The target was a Rieske domain-containing protein from an unclassified member of candidate division Zixibacteria. Its site spanned several strands, neighboring loops and a short helical stretch, and the binder was a nanobody, numbered here sequentially along its chain. All structures and binding effects below were computed, not measured.

Target sequence: MSNFITVAKTQELKPGFIRSFQVKGKSIALYNCNGKFYATSNICQHEGGFLDEGELTGNVIMCPLHGWEYNVETGECLTAPGADLRTYSLQIVGDEIQIAVE

Starting nanobody: QVQLQESGGGLVQAGGSLRLSCAASGYTVGDYLNGWYRQAPGKEREFVAAIENDGYTYYADSVKGRFTISRDNAKNTVYLQMNSLKPEDTAVYYCAAFIGLRGSDPYWGQGTQVTVSS

Folding the sequences together gives this model.
Amino acid sequence: MSNFITVAKTQELKPGFIRSFQVKGKSIALYNCNGKFYATSNICQHEGGFLDEGELTGNVIMCPLHGWEYNVETGECLTAPGADLRTYSLQIVGDEIQIAVE
Amino acid sequence: QVQLQESGGGLVQAGGSLRLSCAASGYTVGDYLNGWYRQAPGKEREFVAAIENDGYTYYADSVKGRFTISRDNAKNTVYLQMNSLKPEDTAVYYCAAFIGLRGSDPYWGQGTQVTVSS
Repeated sequence: MSNFITVAKTQELKPGFIRSFQVKGKSIALYNCNGKFYATSNICQHEGGFLDEGELTGNVIMCPLHGWEYNVETGECLTAPGADLRTYSLQIVGDEIQIAVE
Repeated sequence: QVQLQESGGGLVQAGGSLRLSCAASGYTVGDYLNGWYRQAPGKEREFVAAIENDGYTYYADSVKGRFTISRDNAKNTVYLQMNSLKPEDTAVYYCAAFIGLRGSDPYWGQGTQVTVSS
């Protein structure tokens, strides 16, 4: 059922950095947290800020608009309980980062 | 080529309703992220609502519960139903289509004016 799509290579995204991309009608943010990769919706639940433009500290992304914070591994909104991000399954095959969006 | 044409704006009393339409051509609205943004005079363009290919929606807090984004794939059109309008909703409303590989540079419509009188 899941359709994994290669979106980047591991060397293309350094630790502490974020890259966004469009796939299957979704804006998705890809995070490198100390060598571990995670994927969430790129759209903040508060005011639609783009999370790839925010500040990543450890596993926490802070939206650039109003500072809402999320755990990128779980999607949990740390600022407003219940306003969690969509998260996406991710796998590493060789040096390819692949994300399932269906 | 991608084109977006907004319509449905106008003058409405506070508490009233309007429905905006965004007629799209050059792409299929149901396959892409589409959104509505607005810009009041002297302010930056701000997010209002977005809808993903599978119908998942996002709303700015200021419009949650009052505005509904939807689409009609047969008409290739995106809608914004605006209820309980307030004077602070006064703005030019823009349709956006996120078709490119990178997500921060959408195609924009020309905008439609919404004016809410108190």

Trial 1: Glu52Leu was predicted to make binding much weaker. In the starting design, this CDR2 glutamate formed salt bridges with target Lys26 and Arg86. Leucine cannot pair with either charge, which probably explained why no reliable pose emerged.

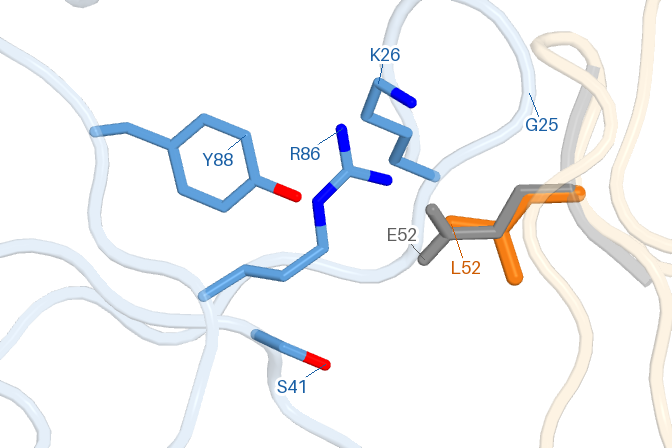
Glu52Leu overlaid on the earlier pose near target Lys26 and Arg86, with the old side chain gray, the new one orange and target residues blue. In every panel, a dashed line is a polar contact in that particular model; the text follows the consensus of the predictions, so the two can differ.

Trial 2: Ser104Thr left the nanobody a stronger predicted binder and became the working design. This CDR3 serine had grazed target Glu53, whereas threonine grazed target Ser20. Threonine keeps the hydroxyl and adds a methyl, but such faint contacts did not explain the gain.

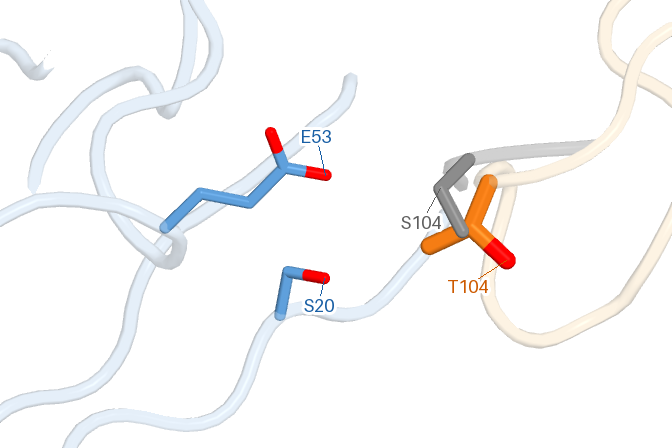
Ser104Thr with target Ser20 and Glu53.

Trial 3: Under Asp31Thr/Tyr32His/Leu101Arg/Pro106Leu, predicted affinity went up, and all four edits were carried forward. In CDR1, Thr31 kept the backbone hydrogen bond to target Gly25, which His32 only brushed. In CDR3, Arg101 kept the backbone bond to target Gln22, and Leu106 settled against target Phe50, where proline had made no steady contact.

Binder Asn53, Arg102 and Gly103 gained backbone hydrogen bonds to target Gly25, Gln22 and Ser20, respectively, while binder Leu33 left target Ile43. Added nonpolar contact and backbone pairing may both have helped, though this trial singled out no edit.

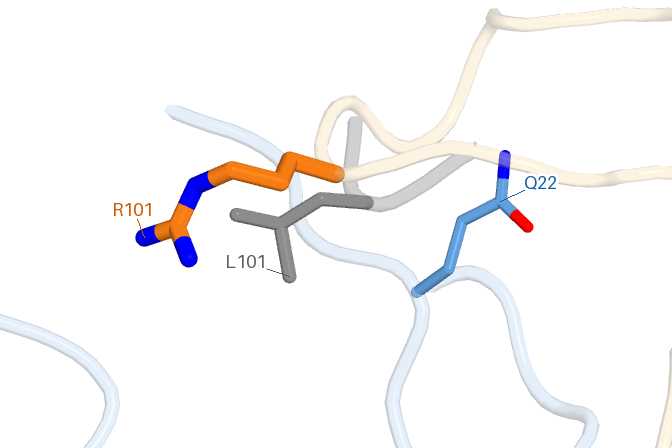
Leu101Arg with target Gln22.

Trial 4: The Thr31Asn/Leu33Phe/Asn53Ala/Arg101Asn variant lost much of its predicted affinity and had no dependable pose. Binder Asn53 had hydrogen-bonded to target Lys24, Gly25 and Lys26, and alanine lacks its polar side chain. Phenylalanine also added bulk where binder Leu33 lay against target Ser27. Either could have hurt, as could the edits at backbone-bonded positions 31 and 101.

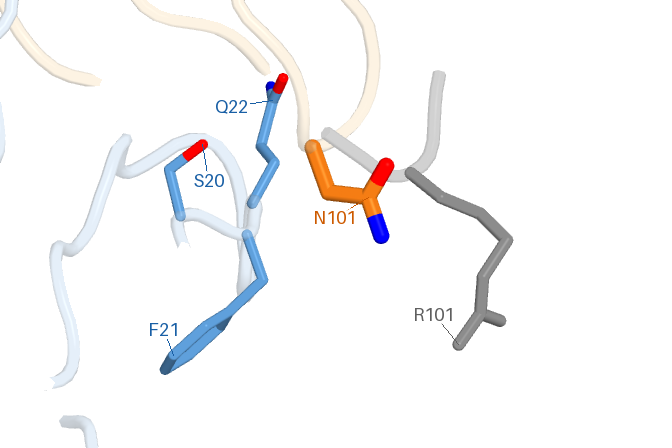
Arg101Asn with target Ser20, Phe21 and Gln22.

Trial 5: Computed binding for Leu33Thr/Glu52Trp/Gly100Ser/Thr104Ser seemed far weaker than for the working design, and its placement was uncertain. Like leucine earlier, tryptophan removed the charge facing target Lys26 and Arg86. The variant also reversed the favorable edit at binder position 104, which by then rested on target Phe50, so the loss may have had several causes.

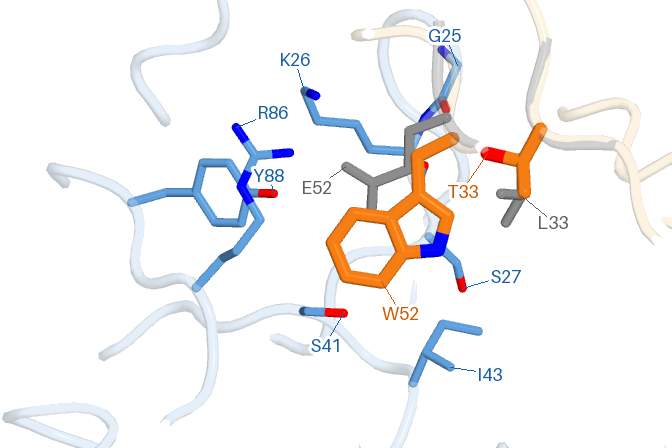
Glu52Trp and Leu33Thr overlaid on the earlier pose near target Lys26, Ser27, Ile43 and Arg86.

Trial 6: Relative to the working design, Asp54Ser/Gly100Ala/Arg101Tyr/Arg102Leu was predicted to strongly disfavor complex formation. No convincing pose remained. Binder Asp54 had joined Glu52 in pairing with target Lys26 and Arg86, which neutral serine could not do in the same way. The accompanying CDR3 edits beside target Gln22 kept that explanation tentative.

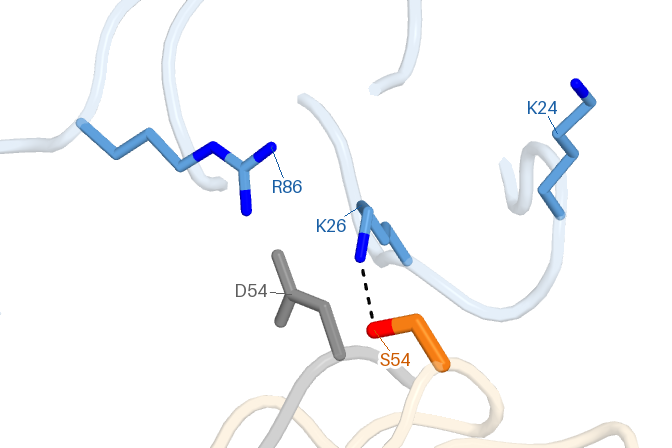
Asp54Ser with target Lys24, Lys26 and Arg86.

Trial 7: Adding Gly100Leu made modelled binding much weaker, with no settled pose. The glycine had only skimmed target Gln22, but its CDR3 neighbors hydrogen-bonded to that residue through their backbones. A bulky side chain may have crowded this close approach or prevented a bend that glycine allowed.

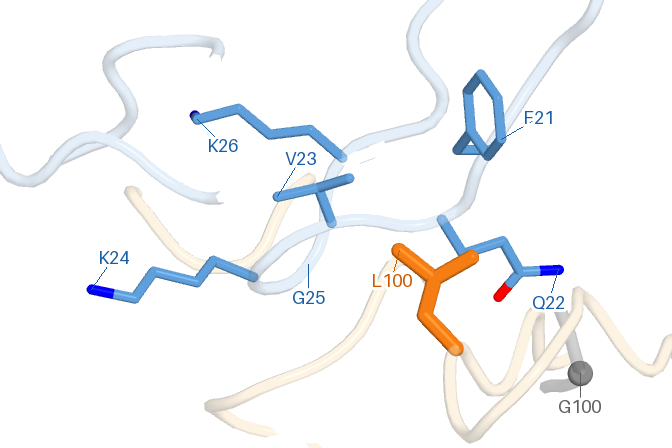
Gly100Leu overlaid on the earlier pose beside target residues Phe21 through Lys26.

Trial 8: Swapping in Asn53Ser/Tyr56Asn/Tyr58His/Arg102Asn gave a far poorer predicted binder that could not be placed reliably. Binder Tyr56 had hydrogen-bonded to target Gln45 and leaned on target Arg86. Binder Tyr58 had bonded to target Ser41 while covering target Ile43 and Gln45. The shorter replacements probably could not reproduce this combination of reach and aromatic surface, though positions 53 and 102 may also have contributed.

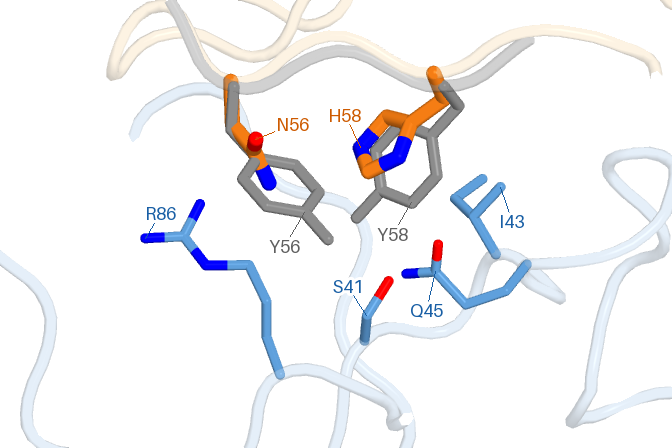
Tyr58His and Tyr56Asn overlaid on the earlier pose near target Ser41, Ile43, Gln45 and Arg86.

Trial 9: Under His32Tyr, predicted affinity fell sharply and the pose became uncertain. Histidine had made only glancing contact with target Gly25, so the contacts offered no explanation. Tyrosine had been tolerated in the starting design, suggesting that the preference depended on the edits made since.

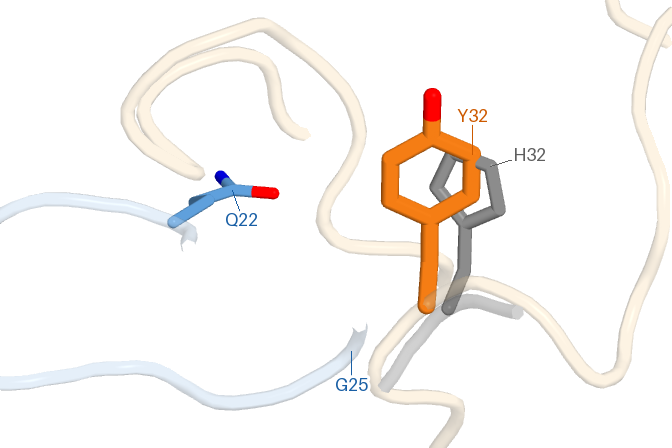
His32Tyr overlaid on the earlier pose near target Gln22 and Gly25.

Trial 10: The Thr31Ile/Ile99Val/Arg101Tyr/Arg102Lys variant suffered a large drop in computed affinity, leaving no trustworthy pose. All four original residues had bonded through their backbones, Thr31 to target Gly25 and the others to target Gln22. The replacements retained those backbone groups, so any disruption was presumably indirect, perhaps through loop shape.

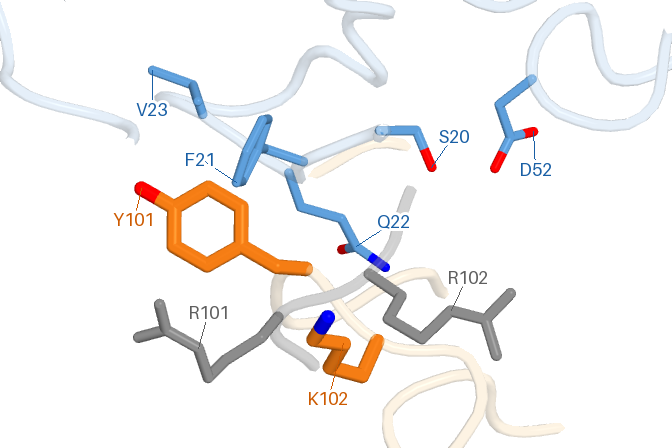
Arg101Tyr and Arg102Lys overlaid on the earlier pose near target Ser20, Phe21, Gln22 and Asp52.

Trial 11: Predicted binding strength for Tyr58Arg was far below that of the working design, and no clear pose was found. Arginine can donate hydrogen bonds, but it lacks the ring that lay across target Ile43 and Gln45. It also brought positive charge into the neighborhood of target Arg86, a possible further cost.

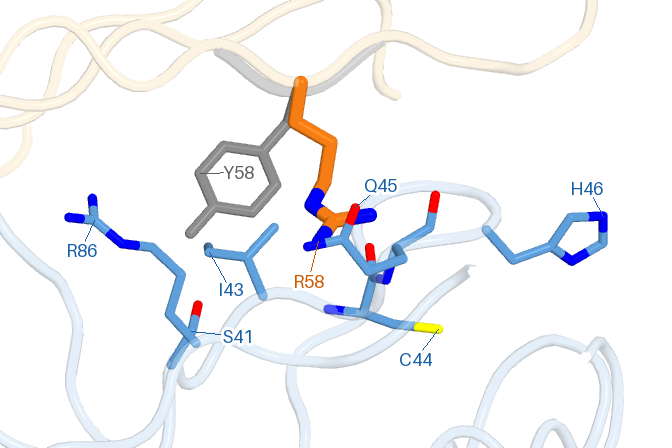
Tyr58Arg overlaid on the earlier pose near target Ser41, Ile43, Gln45 and Arg86.

Trial 12: Asp105Tyr appeared to strongly disfavor the modelled complex, whose arrangement became uncertain. This CDR3 aspartate had reached target Gln22 through a backbone hydrogen bond. That contact alone did not explain the loss, although a small acidic side chain may have supported the loop better than a large ring.

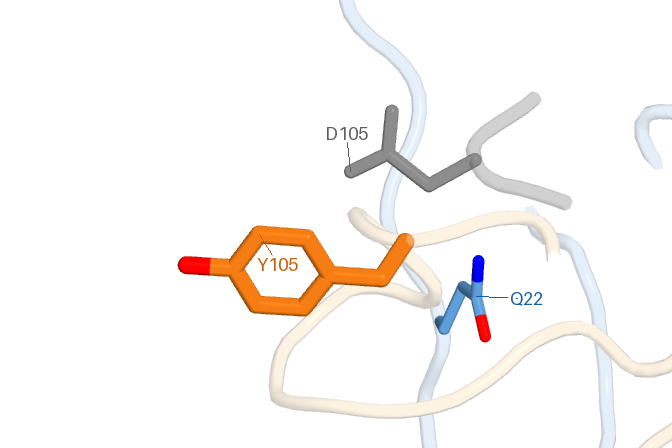
Asp105Tyr overlaid on the earlier pose near target Gln22.

Trial 13: Adding Asn53Tyr/Gly100Val/Arg102Phe/Thr104Asn was predicted to weaken binding greatly, although a pose survived. Binder Asn104 stayed on target Phe50 and gained hydrogen bonds to target Ser20, Asn42, Asp52 and Glu53. Binder Phe102 met target Phe21 but lost the backbone bond to target Gln22, which Val100 merely brushed.

Binder Tyr53 still lay along target Lys24 to Lys26, without asparagine's hydrogen bonds. Binder Thr31 and Ile99 also lost their backbone bonds, though Gly103 gained one to target Gln22. The new contacts apparently did not compensate for those surrendered.

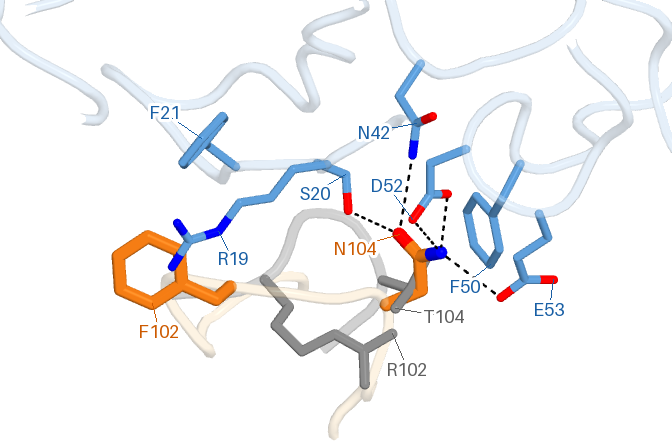
Thr104Asn and Arg102Phe with target Ser20, Phe21, Asn42, Phe50, Asp52 and Glu53.

Trial 14: Swapping in Tyr58His alone left a much weaker predicted binder. Histidine still touched target Ile43 but lost the hydrogen bond to target Ser41 and the contact with target Gln45. Binder Tyr56 also lost its bond to Gln45, while binder Ala60 came against target Glu47. Together with the arginine result, this suggested that the position needed both tyrosine's ring and its far-reaching hydroxyl.

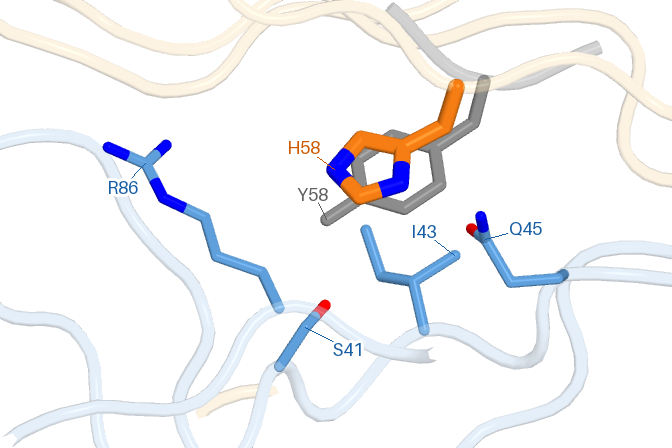
Tyr58His with target Ser41, Ile43, Gln45 and Arg86.

Trial 15: Under Phe98Gly, computed affinity rose, and the variant became the working design. The CDR3 phenylalanine had rested against target Phe50, whereas glycine only grazed target Gln22. Binder Leu33 regained target Ile43, and a backbone bond to target Gln22 appeared at binder Gly103 as the one from Ile99 disappeared. Removing the ring may have let the loops seat better, while binder Thr104 and Leu106 still covered Phe50.

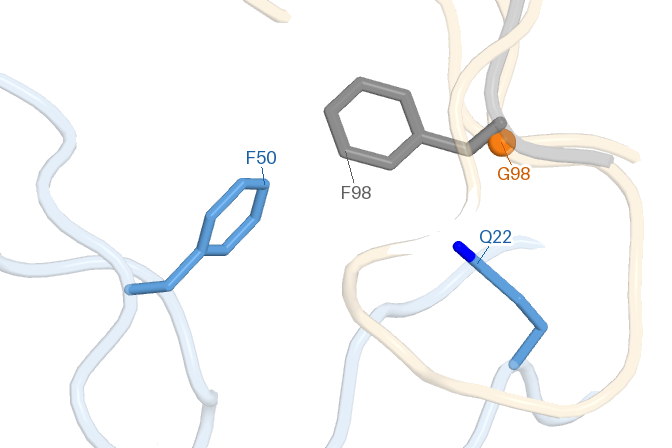
Phe98Gly with target Gln22 and Phe50.

Trial 16: The Tyr56His/Tyr59Arg/Arg101Lys/Gly103Leu variant lost predicted affinity heavily and had no credible pose. In the working design, binder Arg101 lay on target Phe21 and hydrogen-bonded to the backbone of target Val7, despite the nearby positive charge of target Arg19. Binder Gly103 made backbone bonds to target Ser20, Gln22 and Ser27. Lysine lacks arginine's flat bonding group, and leucine may have crowded the loop, but neither effect was separable from the CDR2 edits.

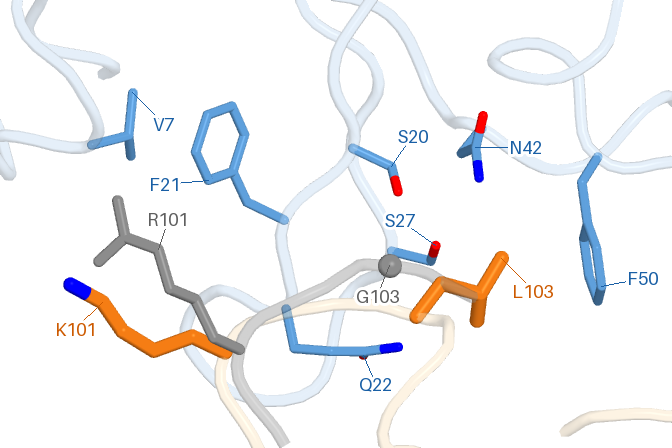
Gly103Leu and Arg101Lys with target Val7, Ser20, Phe21, Gln22 and Ser27.

The best design came from trial 15 and carried Asp31Thr/Tyr32His/Phe98Gly/Leu101Arg/Ser104Thr/Pro106Leu. It was predicted to bind far better than the starting nanobody, with a confidently modelled interface.

Final nanobody: QVQLQESGGGLVQAGGSLRLSCAASGYTVGTHLNGWYRQAPGKEREFVAAIENDGYTYYADSVKGRFTISRDNAKNTVYLQMNSLKPEDTAVYYCAAGIGRRGTDLYWGQGTQVTVSS

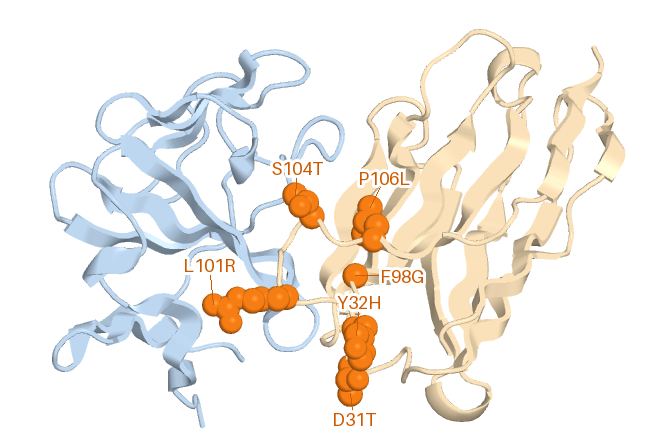
The whole final complex, with the target pale blue, the binder pale orange and side chains differing from the start shown as orange spheres.

The predictions favored a CDR2 with acidic residues at 52 and 54 facing target Lys26 and Arg86, asparagine at 53 bonding along target Lys24 to Lys26, and tyrosines at 56 and 58 around target Gln45. Single edits supported Glu52 and Tyr58 directly, while the others rested on contacts and combined edits. Framework Phe47 and Asp61, never varied, met the target's His46 to Gly48 loop.

In CDR3, the predictions favored close backbone pairing with target Ser20 and Gln22, with glycines at 98, 100 and, less certainly, 103. Arg101 covered target Phe21, and the moderately sized Thr104 and Leu106 covered target Phe50. The changes to avoid were neutralizing Glu52, replacing Tyr58, and adding bulk at lightly contacting positions such as His32, Gly100 and Asp105.